A minibinder against bacterial single-stranded DNA-binding protein

A methionine on a beta strand lay at the centre of this site on bacterial single-stranded DNA-binding protein, offering both a flexible nonpolar side chain and backbone groups open to hydrogen bonding. Facing it was a helical minibinder of 91 residues. Nothing was measured in a laboratory: every structure and outcome was computed.

Target sequence: MASLNKVMLIGNLGKDPEVRYTPAGTAVASFSLATTEKFKNRNGEFEEKTEWHNVVLWGRQAEIAGEYLAKGRTVFIEGRLQTRKWQDKDGRDRWTTEVVGERMQMLGGKGEGGGGRAGGRGGQESGFGGPSYDEPAFNPDDDIPF

Starting binder sequence: GPPPLTEEDVEVVRAAVEEYAEEIEEELDELEAEGEDVDEEELNNIAAQIGQNRRQLRSVDDGSEAGERLARFLDRLFARLMARVRALMAQ

The two are predicted to dock like this:
């Protein structure tokens, strides 16, 4: 039986997507996405918890992300988890878990999330109508065996 | 802050999550057809993923009426999926 690996997120971009191209010419877009959960604590008071996700899009969706997404924009992402290994500047192994998006849908389309500018994308790091989010450093577990 | 979810947004998310639920139900149907030899580890993995997606999608609750309705719908849907997984684990 094959394993199920499906992740669904609704959240807001922490900053404009970074877009790069592979040597083969395939677009890759990366951005952080904040999901916010509201819940009632044991005292009956409402609390919010924000979690940050690293999202990667490939190909046409990456190009669309680079053209239309900006800090603060709300998106629905459907994809799968992947963990990649890399080495930091000190040579230590690090692992980052990313959501590789298979479907991206922009939500709240009447508002110009981050884009009060006509058609402007990514050239500005500041928000332009959306919420202001500071992206925290993402540091997954350092001691993953194997 | 970010604009509230529109009715169109609700329908997009609802449809996507219903499709996911159908995929899970088909997987569970196949596992159920295998009978009493169902691999408990596979069921545990499915349960973990259902739980993760349930938590992640609570972001739809943006305080608007539409968002709150969608959140309740999704929570009930995920609860039904989880109940089915647990029923298979118990056999």
């Amino acid at each position: 039986m094959a394993s199920l690996n499906k992740v669904m997120l609704i959240g807001n971009l922490g900053k404009d997507p970074e877009v790069r191209y592979t040597p083969a010419g395939t677009a890759v877009a990366s951005f952080s996405l904040a999901t916010t959960e509201k819940f009632k604590n044991r005292n009956g008071e409402f609390e919010e918890k924000t979690e940050w996700h690293n999202v990667v899009l490939w190909g046409r969706q990456a190009e669309i992300a680079g053209e239309y997404l900006a800090k603060g924009r709300t998106v629905f992402i459907e994809g799968r988890l992947q963990t990649r290994k890399w080495q930091d500047k000190d040579g230590r192994d690090r692992w980052t878990t990313e959501v590789v998006g298979e479907r991206m849908q922009m939500l709240g389309g009447k508002g110009e999330g981050g884009g009060g500018r006509a058609g402007g994308r990514g050239g500005q790091e500041s928000g332009f109508g959306g919420p202001s989010y500071d992206e925290p450093a993402f540091n997954p577990d350092d001691d993953i065996p194997f | 802050g970010p604009p509230p979810l529109t009715e169109e947004d609700v329908e997009v998310v609802r449809a996507a999550v219903e499709e996911y639920a159908e995929e899970i139900e088909e997987e569970l149907d196949e596992l159920e057809a295998e009978g009493e030899d169902v691999d408990e580890e596979e069921l545990n993995n499915i349960a973990a993923q259902i739980g993760q997606n349930r938590r992640q999608l609570r972001s739809v609750d943006d305080g608007s009426e539409a968002g709150e309705r969608l959140a309740r719908f999704l929570d009930r849907l995920f609860a039904r999926l989880m109940a089915r997984v647990r029923a298979l684990m118990a056999q």

The methionine, target Met8, met binder Val17 and Tyr20 from helix 1 and Asn53, Gln56 and Leu57 from helix 2. Each candidate carried two binder mutations and was compared with the current lead, initially the starting design.

1. When Gln49Ala/Leu57Lys was introduced, the predicted complex was far weaker. In helix 2, Gln49 had hydrogen-bonded to the backbone of target Leu4, and Leu57 had rested on target Met8 and Ile10. The candidate could not be placed reliably. Losing the amide and bringing a charge onto a nonpolar patch were both plausible causes.

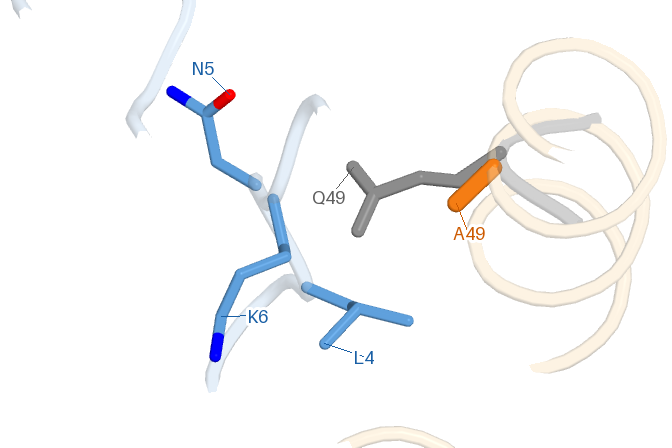
Gln49Ala overlaid on the earlier pose, with the old side chain gray, the new one orange, and target Leu4, Asn5 and Lys6 blue. In every panel, a dashed line is a polar contact in that particular model; some don't hold up in repeat predictions, and the text doesn't count them.

2. Following Asn53Trp/Asp61Glu, the binder was expected to hold the target far less tightly. Asn53 had hydrogen-bonded to the backbone of target Lys6 and Met8, whereas loop residue Asp61 had only grazed target Lys38. No dependable arrangement emerged, perhaps because a bulky indole cannot reproduce the paired donor and acceptor of a small amide.

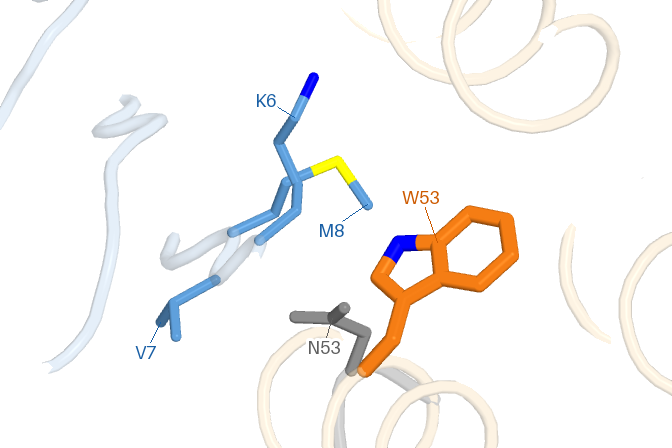
Asn53Trp overlaid on the earlier pose beside target Lys6, Val7 and Met8.

3. Computed for Ala16Ser/Asn53Glu: much weaker binding, with no trustworthy geometry. Serine put a hydroxyl where Ala16, in helix 1, had lain against target Phe76. Glutamate, which cannot donate a hydrogen bond when charged, seemed a poor substitute for Asn53 along the target backbone, although either mutation could have contributed.

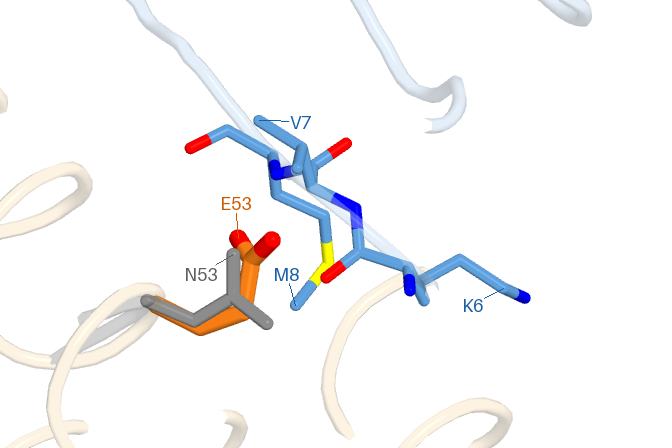
Asn53Glu superposed on the earlier pose, with target Lys6, Val7 and Met8.

4. Note on Leu57Phe/Gly63Leu: predicted binding fell steeply, and the binder's placement became uncertain. A rigid ring may have fitted poorly where Leu57 had met target Met8 and Ile10. Gly63 had scarcely reached target Lys38, but replacing it could have restricted the binder's loop.

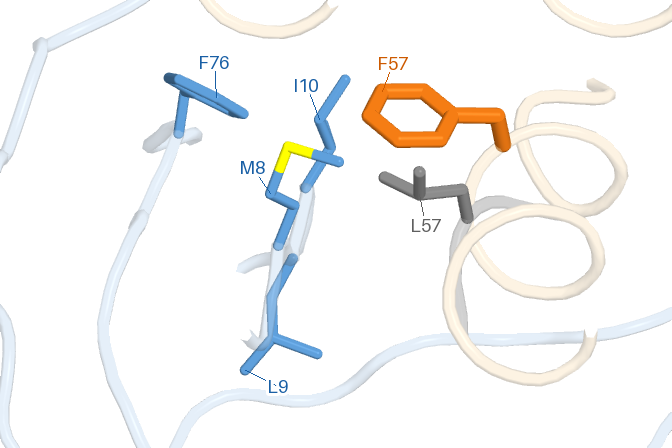
Leu57Phe with target Met8, Leu9, Ile10 and Phe76.

5. When Gln52Leu/Gln56Gly was introduced, the modelled complex was tighter, and this candidate became the current lead. In helix 2, Gln56 had bonded to the backbone of target Met8 and leaned on target Leu9 and His53. Gly56 instead made a backbone-to-backbone hydrogen bond with target Ile10, while binder Leu57 gained contact with target Leu9 and Phe76. Removing the side chain probably let the helix approach the strand more closely. Leu52 kept a faint contact with target Leu81 and added one with Val7, so it may have shared the credit.

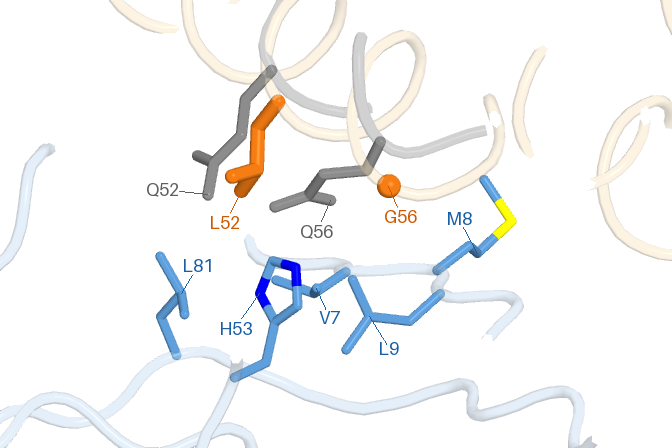
Gln52Leu/Gln56Gly with target Val7, Met8, Leu9, His53 and Leu81.

6. Following Asp9Pro/Leu57Ile, the binder was predicted to bind much less tightly. Asp9, in helix 1, had touched target Leu107 and bonded to the backbone of Gly108; proline met target Gln105 instead. Ile57 kept the strand contacts but lost target Phe76. The binder also shifted, bringing its Glu19 near the like charge of target Glu78. Both proline's missing backbone hydrogen and isoleucine's branching could have disturbed the fit.

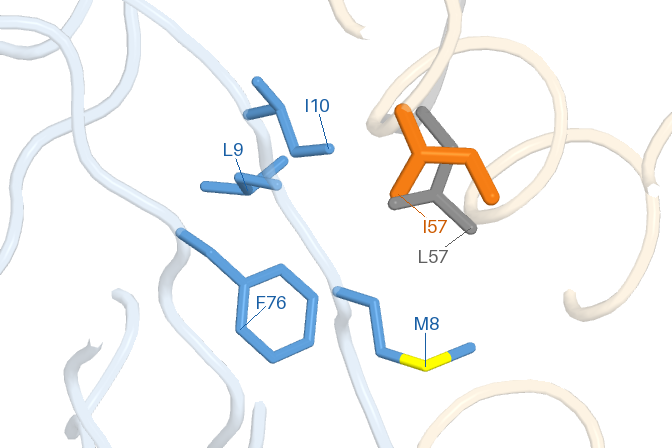
Leu57Ile with target Met8, Leu9, Ile10 and Phe76.

7. Computed for Asp9Leu/Gly56Trp: far weaker binding, without a credible bound structure. Leucine had no polar group to replace the bond from Asp9 to target Gly108. Tryptophan put the largest side chain where Gly56 had met the backbone of target Ile10, and presumably obstructed that approach.

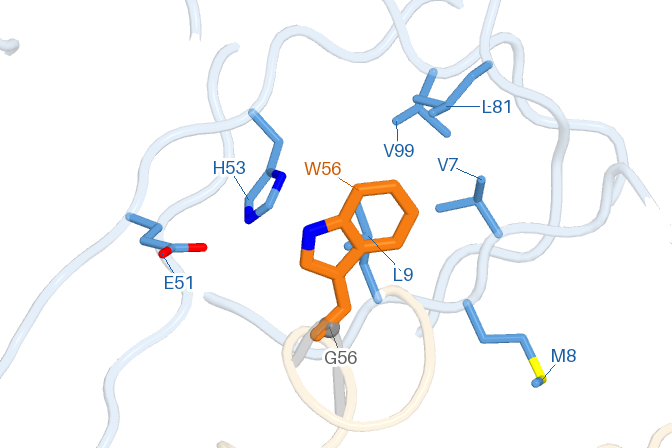
Gly56Trp overlaid on the earlier pose among target residues including Val7, Met8, Leu9 and His53.

8. Note on Asn53Ala/Arg58His: predicted binding dropped sharply. The binder moved, and Ala53 retained only a glancing contact with target Met8, losing both hydrogen bonds to the target backbone. His58, also in helix 2, still lay against target Glu37 but lacked arginine's salt bridge. Three different replacements of Asn53 had now accompanied large losses, which implicated its amide without isolating it.

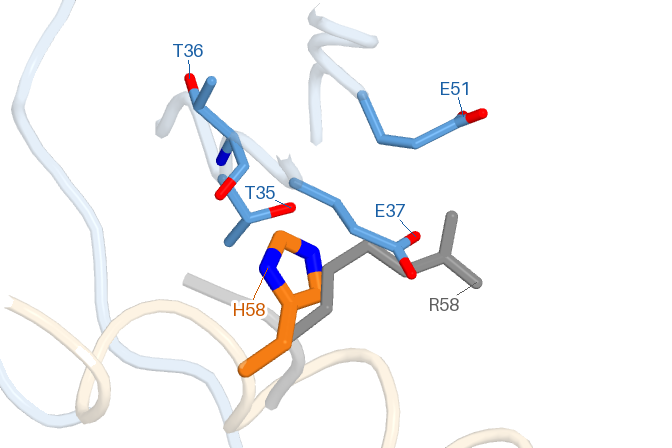
Arg58His with target Thr35, Thr36, Glu37 and Glu51.

9. When Ser59Thr/Val60Ala was introduced, the predicted complex was tighter, and both mutations were carried forward. At the end of helix 2, Thr59 kept serine's hydrogen bonds to the backbone of target Ile10 and Thr36 and added a backbone-to-backbone bond with Thr36. Ala60 largely gave up valine's packing on target Ile10. The binder shifted, and its Glu27 left target Leu4. The smaller neighbour may have allowed threonine to settle closer to the target.

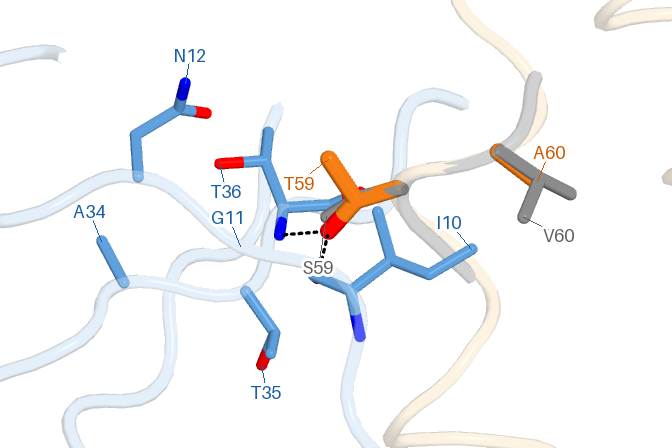
Ser59Thr/Val60Ala with target Ile10 to Asn12 and Ala34 to Thr36.

10. Following Gln49Asn/Arg58Ser, the binder was expected to bind more tightly, and it became the current lead. The shorter Asn49 preserved the contacts glutamine had by then, touching target Leu4 and bonding to the backbone of Lys6. Ser58 stayed against target Glu37 but exchanged the salt bridge for a hydrogen bond to the backbone of target Thr36. Binder Asp61 also gained a backbone hydrogen bond to target Lys38. Close pairing with this strand apparently mattered more than the charge pair.

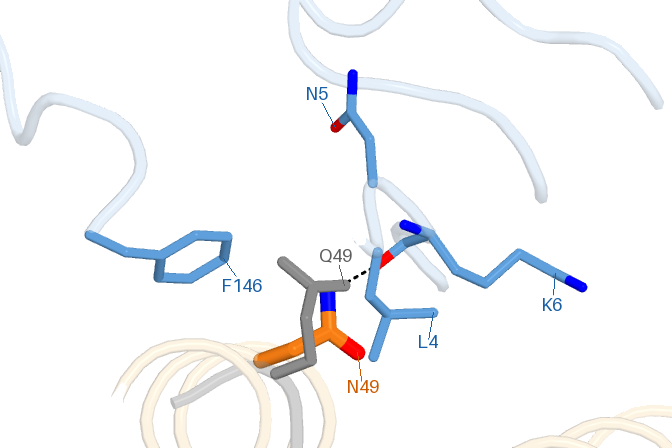
Gln49Asn with target Leu4, Asn5, Lys6 and Phe146.

11. Computed for Ala48Arg/Leu70Phe: essentially unaltered binding, so the current lead stood. Position 48, in helix 2, made no lasting target contact with either side chain, and position 70, in helix 3, lost only a marginal one with target Ile10. Binder Asn45 gained a bond to the backbone of target Leu4, while Leu57 lost target Leu9. Both mutated positions seemed peripheral.

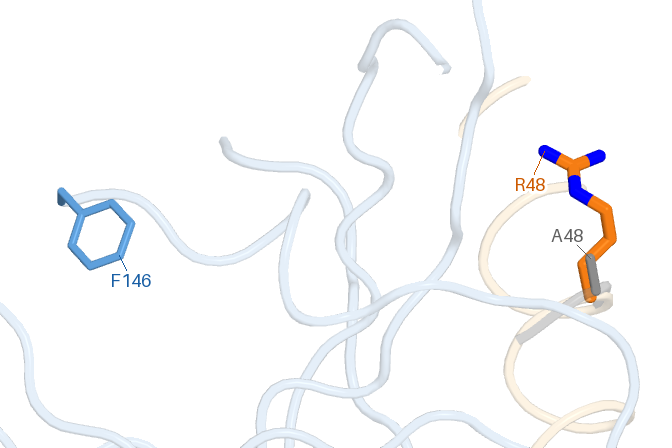
Ala48Arg with target Phe146.

12. Note on Leu5Asn/Thr59Ser: predicted binding went down greatly, leaving no reliable pose. Asparagine put a polar group where Leu5, in the binder's opening loop, had covered target Leu107. Serine removed a methyl group from the residue bonded to target Ile10 and Thr36. Since serine had served there in earlier leads, the contacts did not fully explain so large a loss.

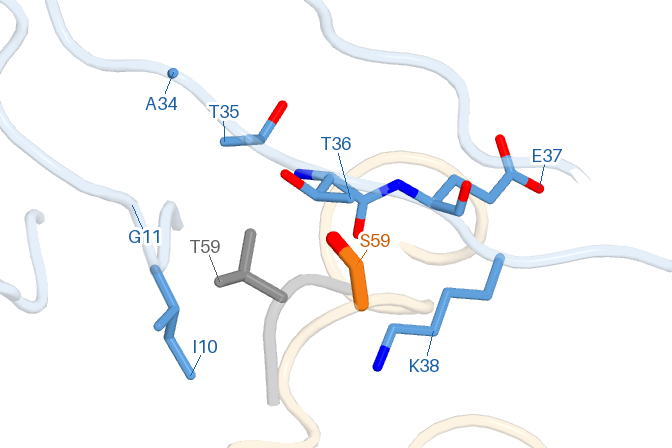
Thr59Ser overlaid on the earlier pose, with target Ile10, Gly11 and Ala34 to Lys38.

13. When Glu23Arg/Ala48Asp was introduced, the modelled complex was about as tight as before, and neither mutation was kept. In helix 1, Arg23 traded glutamate's salt bridge with target Lys6 for a hydrogen bond to the backbone of target Ser3, possibly an even exchange. Asp48 found no steady partner, so that position had now tolerated either charge.

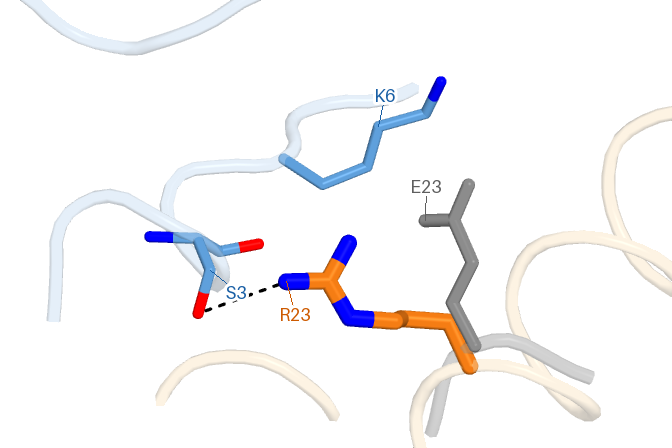
Glu23Arg with target Ser3 and Lys6.

14. Following Ile24Thr/Leu57Phe, the binder was predicted to hold far less tightly. Thr24, in helix 1, only brushed target Leu4, where isoleucine had packed. Phe57 kept target Met8, Ile10 and Phe76 but lost Leu9. Binder Glu42 and Leu52 came away from target Met1 and Val7, respectively, and Thr59 lost its backbone-to-backbone bond with target Thr36. These losses along helix 2 suggested that the ring had wedged it outward.

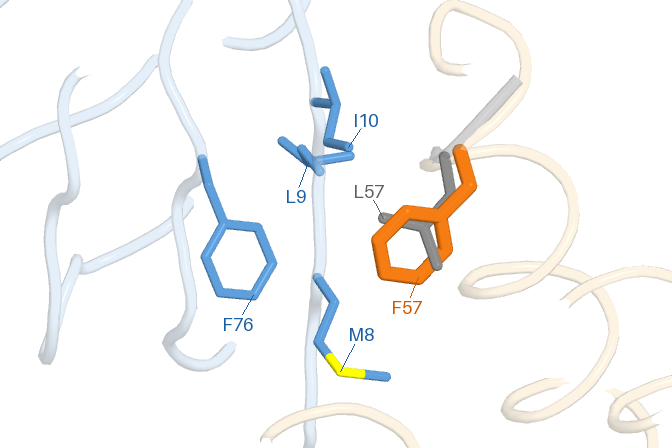
Leu57Phe beside target Met8, Leu9, Ile10 and Phe76.

15. Computed for Pro3Arg/Ala60Trp: weaker binding. Loop residue Pro3 had rested on target Gly108, Gly109 and Glu112. Arginine kept the first and last but came against target Arg73, where repulsion was a likely cost. Trp60 restored packing on target Ile10, while binder Asp61 swapped its backbone hydrogen bond to target Lys38 for a salt bridge, a hint that the added bulk had disturbed the adjoining loop.

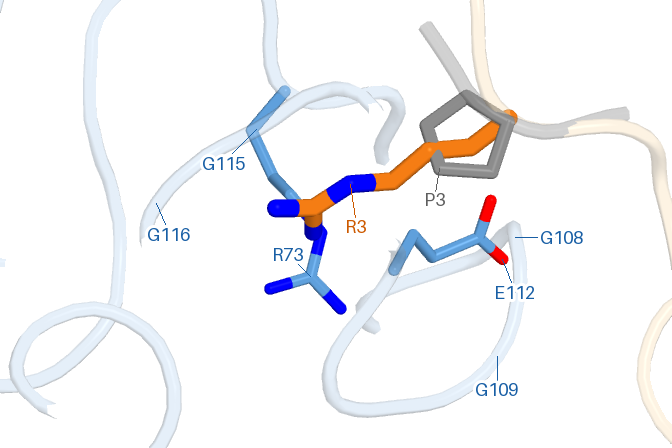
Pro3Arg, with the old binder laid onto the new pose, near target residues including Arg73, Gly108, Gly109 and Glu112.

16. Note on Glu27Gly/Leu70Phe: predicted binding stayed roughly level, and the current lead was retained. Glu27, in helix 1, had merely skimmed target Met1 and Ala2, and glycine still skimmed Met1. Phe70 again had no steady target contact. Binder Ile46 gained target Leu4, perhaps offsetting the contacts that Glu42 and Leu57 lost with target Met1 and Leu9.

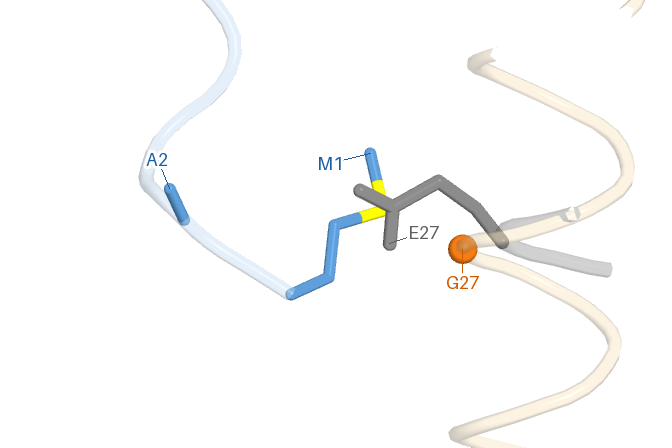
Glu27Gly with target Met1 and Ala2.

17. When Leu5Ile/Ile24Gly was introduced, predicted affinity was little different, and the candidate was not adopted. Ile5 covered target Leu107 as leucine had, consistent with either aliphatic shape sufficing. Gly24 surrendered most of the packing on target Leu4. That tolerance pointed to Phe57, more than Thr24, as the cause of the loss in candidate 14.

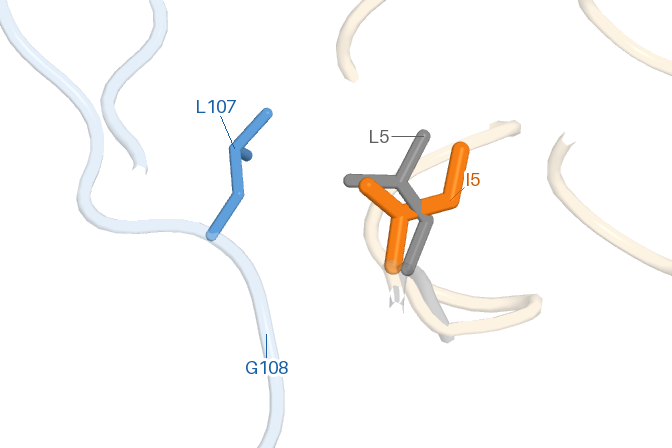
Leu5Ile, with the old binder laid onto the new pose, beside target Leu107 and Gly108.

18. Following Tyr20Gln/Ala60Val, the binder was expected to bind less tightly. Gln20, in helix 1, still touched target Lys6 and Met8, though probably with less nonpolar surface than the tyrosine ring. Val60 regained packing on target Ile10. Binder Val12 and Ile46 picked up target Phe76 and Leu4, while Glu42 and Leu57 lost target Met1 and Leu9. Either the missing ring or the renewed bulk at position 60 could have been responsible.

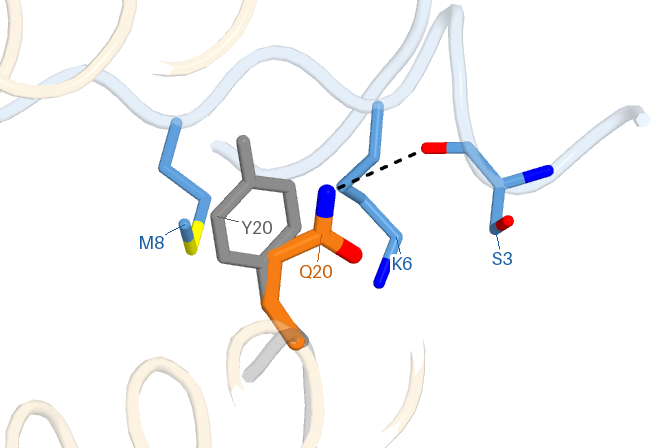
Tyr20Gln with target Ser3, Lys6 and Met8.

The best design overall was candidate 10, which carried Gln49Asn/Gln52Leu/Gln56Gly/Arg58Ser/Ser59Thr/Val60Ala and was predicted to bind far better than the start.

Final binder sequence: GPPPLTEEDVEVVRAAVEEYAEEIEEELDELEAEGEDVDEEELNNIAANIGLNRRGLSTADDGSEAGERLARFLDRLFARLMARVRALMAQ

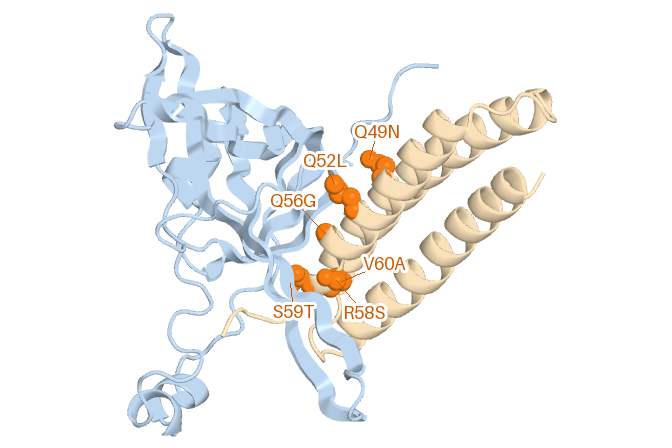
The whole final complex, with the target pale blue, the binder pale orange and the side chains that differ from the start as orange spheres.

The predictions favored a binder whose helix 2 lay close to the target backbone at Lys6 to Ile10 and at Thr36. Compact residues suited this arrangement: asparagine at binder positions 49 and 53, glycine at 56, serine at 58, threonine at 59 and alanine at 60. Leucine was preferred at 57, against target Met8, Leu9, Ile10 and Phe76. Around this core, the favored design kept an aromatic ring at 20 on target Met8, aliphatic side chains at 5 and 52 on target Leu107 and Val7, and aspartate at 9 bonded to target Gly108. Binder positions 23, 24, 27, 48 and 70 appeared more permissive.

Because mutations came in pairs, each individual preference remained an inference. Taken together, the predictions argued against replacing binder Asn53, adding bulk at 56 or 60, changing the shape or charge of Leu57, or placing a positive charge beside target Arg73.